Q: The target is the cell wall assembly regulator SMI1 from Mycobacteriales: MHPLVARLDAALAANYPNLCKSLGPGSSQQDLDELEDFFGAALPAAYRDFLAWRGPQPDAVDSTGDIYIRTYGLTTAQRALEKVRMMRQLRAAEPGWRESVWWGEYYLPLMEHGGPELVIDVAGETRLKNDDGSSELFRSVPGQVVEFHHADEFREVHAPSLYLWLEALAITLERKLVEEYVWDDDSGRGAGVELDEPFDDVLRELAPAYPRYLPVLHQPHEFS

The starting design is an 87-residue minibinder: MTKRELYRRNRRLLSRIRKIAKELEEEYDVEPVTPAMSKDPRESSGVILLLFKGRVFKLKFDLKGMPPEEQYDEVEELIRDVVERYR

How does it sit?

A: All structures and binding effects described here are computed, not measured. The binder's helix 1 lies along target Y68, T71, H113 and Y181. Strands 1 and 2 cover target M86, L90 and H150, and binder K39 forms salt bridges with target E147 and D152. Strand 3 and helix 2 meet the target's tail around F223.

Q: What does T34Q do in the binder's strand 1?

A: Predicted affinity is about unchanged. Binder T34 hydrogen-bonds through its backbone to target H150. The longer glutamine instead bonds to target K83 and rests against M86 and M87, apparently an even trade.

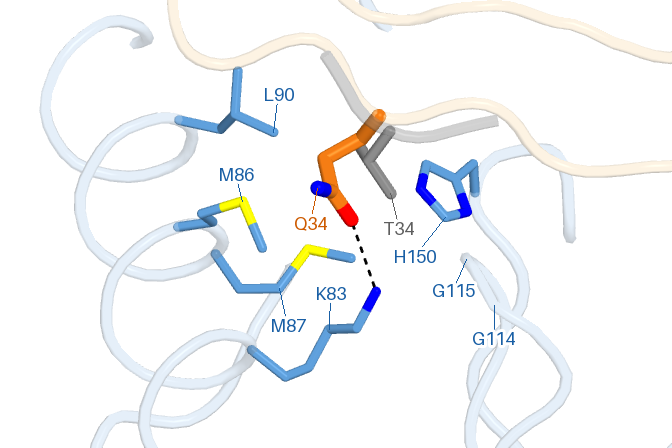
T34Q near target K83, M86, M87 and H150, with the old side chain gray, the new one orange and target residues blue. Throughout, dashed lines are the polar contacts of just the one model drawn; only those that persist from model to model count as bonds in the text.

Q: And R12D+K60P, in helix 1 and strand 3?

A: The calculation has no real preference. Binder residue 12 loses its packing on target D62, and proline at 60 gives up a salt bridge with target E222. Neither contact seems essential, and the starting design stays.

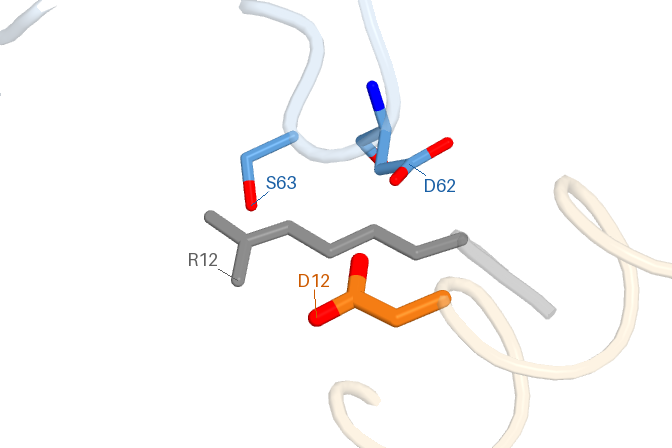
R12D with target D62 and S63.

Q: How does A36M fare in strand 1?

A: It is disfavored by the calculation. Binder A36 fits against target P116 and H150. Methionine reaches target M87 and G115, but binder T34 and L49 lose their contacts with H150, and binder P32 leaves target L90. The larger side chain probably crowds its neighbors out of place.

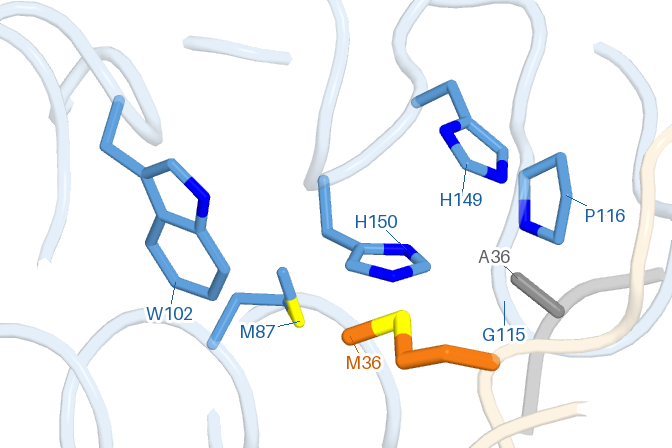
A36M among target M87, G115, P116 and H150.

Q: What about R11L+K39T+V47T+L59S?

A: Predicted affinity falls sharply, and the binder has no reliable placement. The mutations remove binder R11's salt bridge with target E194 and K39's with E147 and D152. They also put polar groups where binder V47 meets target H150 and L59 meets F223. Any of these could matter, and the trial cannot separate them.

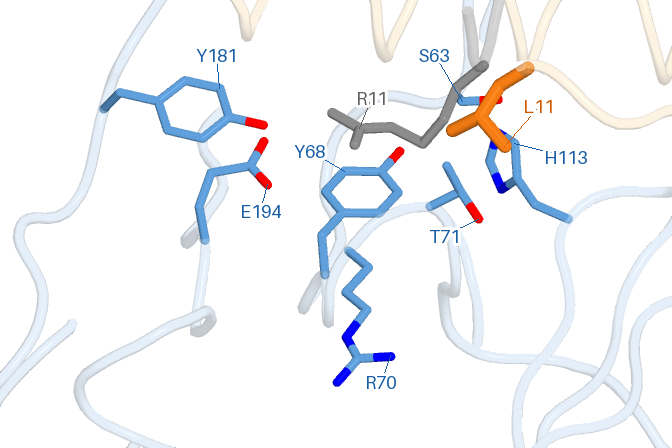
R11L, laid onto the earlier design's pose, near target Y68, R70, T71 and E194.

Q: What comes of V82I in helix 2?

A: Predicted affinity holds about level. Binder V82 leans on target F223, whereas isoleucine finds no lasting partner, and binder R85 and Y86 also leave that ring. Helix 2's hold on the tail may contribute little, or a new backbone hydrogen bond from binder R11 to target H113 may compensate.

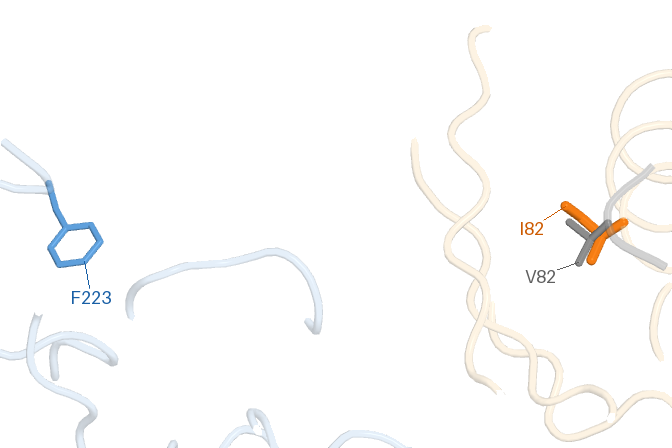
V82I beside target F223.

Q: How about R16A+M37A+L49I+K60A?

A: This set is predicted to diminish binding. Binder R16 only grazes the target to begin with, and alanine at 37 keeps the backbone bond to target H149. Isoleucine at 49 retains target H150 but trades W102 and P220 for L90, while binder T34 loses its bond to H150. Removing K60's salt bridge with target E222 is tolerated in R12D+K60P, so the branched isoleucine is a plausible culprit, though it is not tested alone.

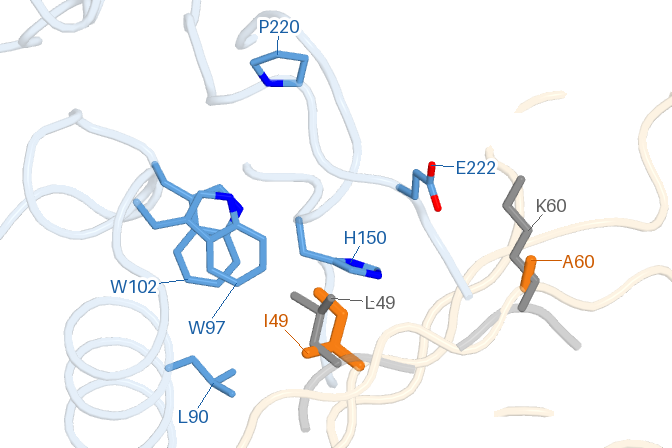
L49I and K60A with target L90, W102, H150, P220 and E222.

Q: Does R85K in the binder's helix 2 make a difference?

A: The predicted effect is negligible. Lysine keeps the charge and the contact with target F223 but drops arginine's hydrogen bond to the backbone of target S224, which looks dispensable.

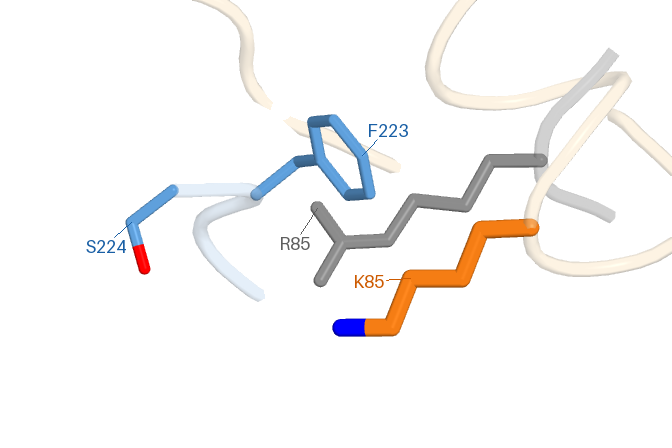
R85K near target F223 and S224.

Q: What happens with P32S+A36I, both in strand 1?

A: The pair is strongly disfavored by the calculation. Serine scarcely reaches target M86, where proline rests on both M86 and L90. Isoleucine leaves target P116 and H150 for G114 and G115, and the binder shifts, separating its L49 from target W102. This fits the crowding suspected with A36M, though the serine may share the cost.

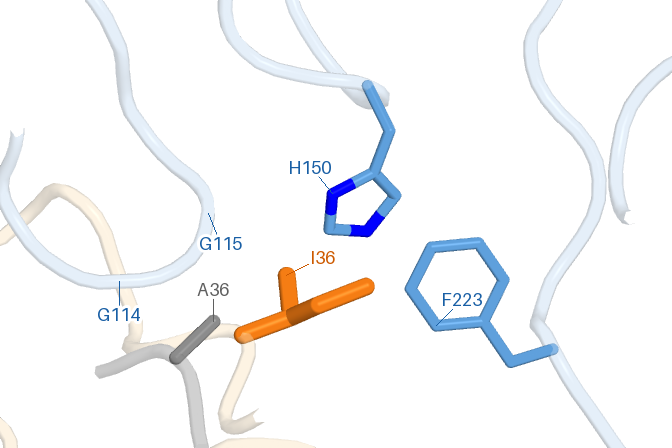
A36I near target G114, G115 and H150, with the old binder laid onto the new pose.

Q: And T34S+L50Y, in strands 1 and 2?

A: Predicted affinity is much the same. Serine preserves the backbone bond to target H150, and binder residue 50 only brushes target L90 as either leucine or tyrosine. Helix 1 gains hydrogen bonds to target H113, while binder L59 and R85 slip off target F223.

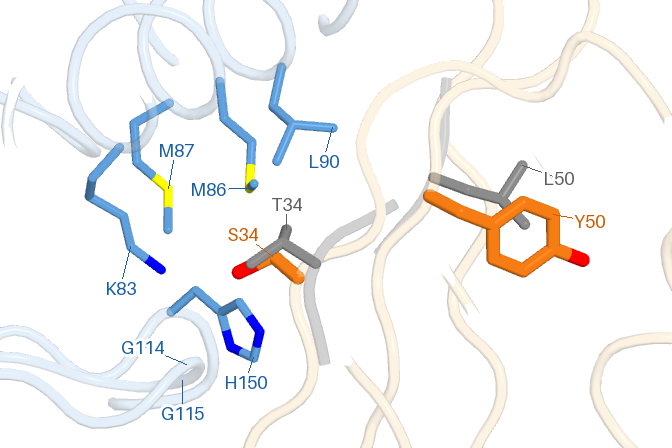
T34S and L50Y with target M86, L90 and H150.

Q: What does R12K do in helix 1?

A: It leaves predicted binding essentially unchanged. Lysine makes less contact with target D62 than arginine does, and binder K19 picks up a salt bridge to that aspartate. Position 12 looks permissive, as it does with R12D. The starting design remains the best design so far.

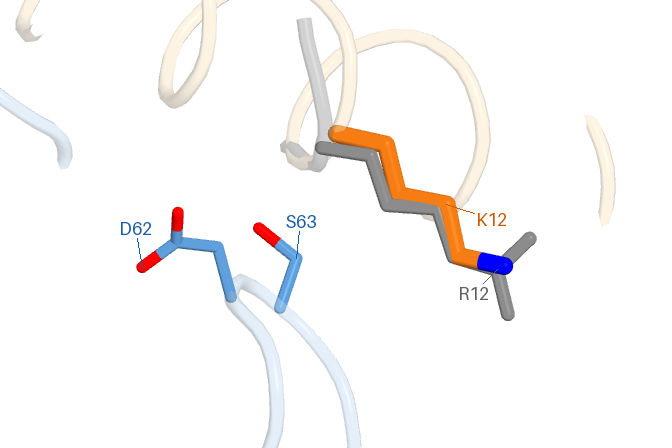
R12K beside target D62 and S63.

Q: How does P32A+V47I turn out, in strands 1 and 2?

A: Predicted affinity rises, making this the best design so far. Alanine keeps proline's contact with target M86 but not L90, and isoleucine at 47 loses valine's contact with target H150. Binder L49, meanwhile, exchanges target P220 for W97. The strands may settle better against the target's hydrophobic surface, but neither mutation can be credited alone.

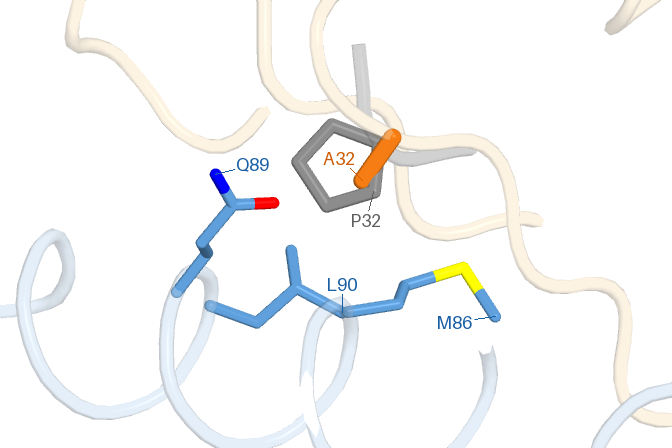
P32A near target M86, Q89 and L90.

Q: What about adding I79L in helix 2?

A: It is favored by the calculation and is carried forward. Neither isoleucine nor leucine here makes lasting contact with the target, so the interface offers no explanation. Leucine generally suits helices better and might steady the binder's own fold.

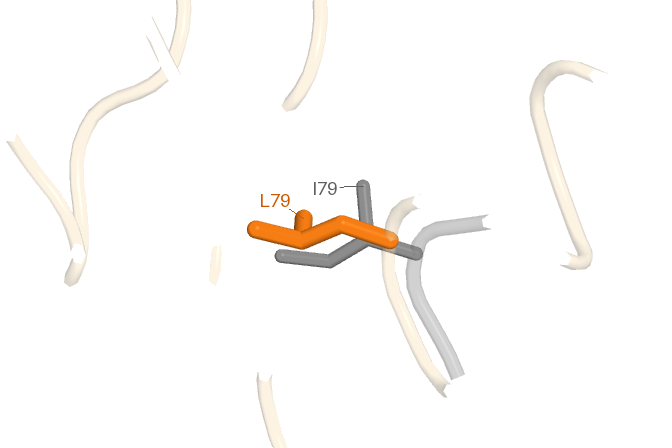
I79L, with no target residue close enough to be drawn.

Q: What follows from Y7E+T34S+I47V+K58R?

A: Together they are predicted to boost binding, and this becomes the best design so far. Binder K58, by now resting on target W97, gives way to an arginine that forms salt bridges with target E94 and E222. Serine at 34 hydrogen-bonds to target H150, where the preceding design's threonine bonds to K83. The restored valine at 47 meets target F223, while glutamate at 7 gives up most of tyrosine's contact with target T71 and E194. Arginine's broad charged group suits the acidic pair and may explain the gain, but it is not isolated.

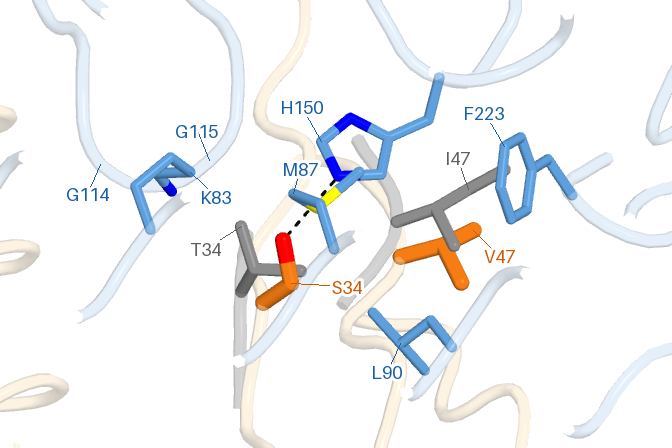
T34S and I47V with target K83, H150 and F223.

Q: How does R18A+E25R+P35S+L49M compare?

A: Predicted affinity is lower. Alanine at 18 removes a salt bridge with target D59. Reversing the charge at 25 gains target E82 as a partner but turns attraction to target R85 into repulsion. Serine at 35 loses proline's packing on target G114 and its backbone bond with G115, and methionine at 49 keeps most of leucine's neighbors but misses target F223. The cost may be spread among them.

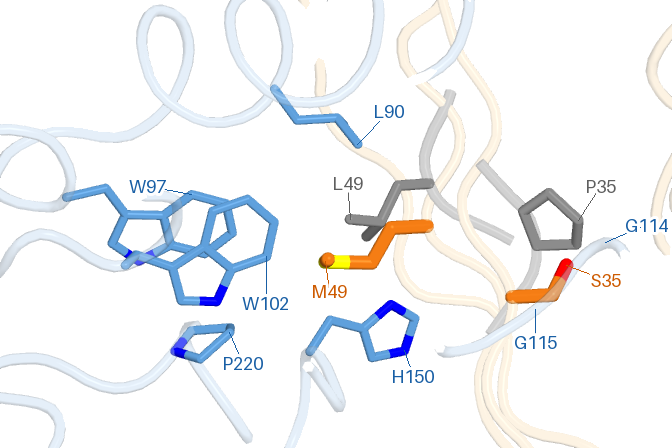
L49M and P35S among target L90, W97, W102, G114, G115 and H150.

Q: And R11Y+K60L, in helix 1 and strand 3?

A: The calculation disfavors them. Tyrosine keeps arginine's contacts with target Y68 and T71, adds packing on H113, and bonds to the backbone of G73 and E112. Binder residue 60 has little contact before or after. Farther away, binder E25 and E31 both lose their links to target R85, so the local gains may come at the expense of the overall fit.

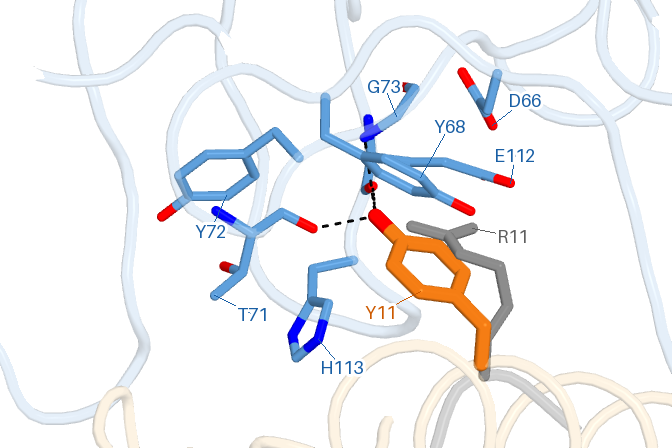
R11Y near target Y68, T71, G73, E112 and H113.

Q: What does L14Q do in helix 1?

A: Predicted affinity falls. Binder L14 lies against target H113 and G114. Glutamine hydrogen-bonds to both, but those bonds probably fail to repay the cost of stripping water from a polar group at a spot that suits a hydrophobic one.

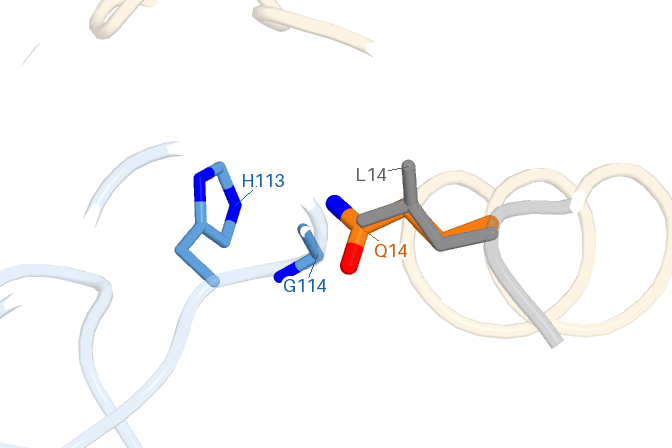
L14Q against target H113 and G114.

Q: What about V33I+S34Q+A36M+R58P?

A: Predicted affinity is far lower. Binder residue 33 stays marginal. Glutamine at 34 abandons target H150 for K83 and its surroundings, methionine at 36 pushes toward target M87 and W102, and binder L49 again loses H150. Proline at 58 removes the salt bridges with target E94 and E222 and is poorly suited to a strand. On the starting design, glutamine alone is neutral and methionine alone is disfavored, so suspicion falls on positions 36 and 58.

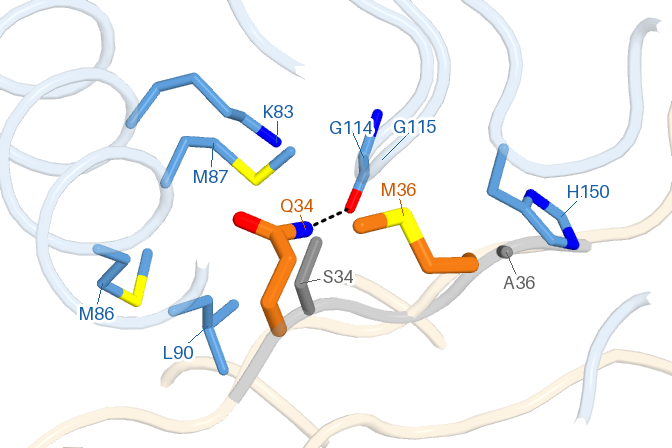
S34Q and A36M among target K83, M87, L90, G115 and H150.

Q: Which design comes out best overall?

A: The one carrying Y7E+P32A+T34S+K58R+I79L, with position 47 back at valine. Its predicted affinity is far higher than the starting design's, and its interface is modelled with confidence.

Its sequence is: MTKRELERRNRRLLSRIRKIAKELEEEYDVEAVSPAMSKDPRESSGVILLLFKGRVFRLKFDLKGMPPEEQYDEVEELLRDVVERYR

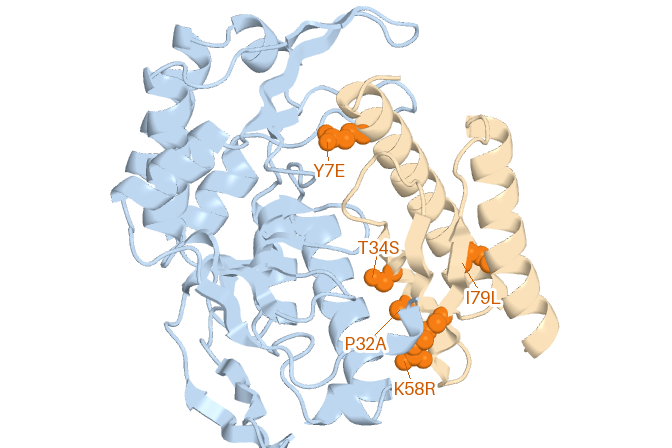
The whole final complex, with the target pale blue, the binder pale orange and the side chains that differ from the start as orange spheres.

Q: What does this target want from a binder?

A: The predictions favor a close fit of strand 1 against target G114, G115, H149 and H150, with a small alanine at binder position 36. They also favor hydrophobic leucine at binder 14, against target H113 and G114, and leucine at 79, away from the interface.

Other preferences rest on combined mutations and are less certain. The best design has binder A32 on target M86 and L90, S34 bonded to H150, P35 against G114, and L49 among L90, W97, W102, H150 and F223. Around this center, binder R11 lies along target Y68, K39 pairs with target E147 and D152, and R58 pairs with target E94 and E222.

Binder positions 12, 82 and 85 look tolerant of the substitutions tried. The predictions argue against bulk at 36, a polar glutamine at 14 and, more tentatively, proline at 58. New contacts at a mutated residue do not ensure higher predicted affinity, especially when its neighbors lose their hold on target H150.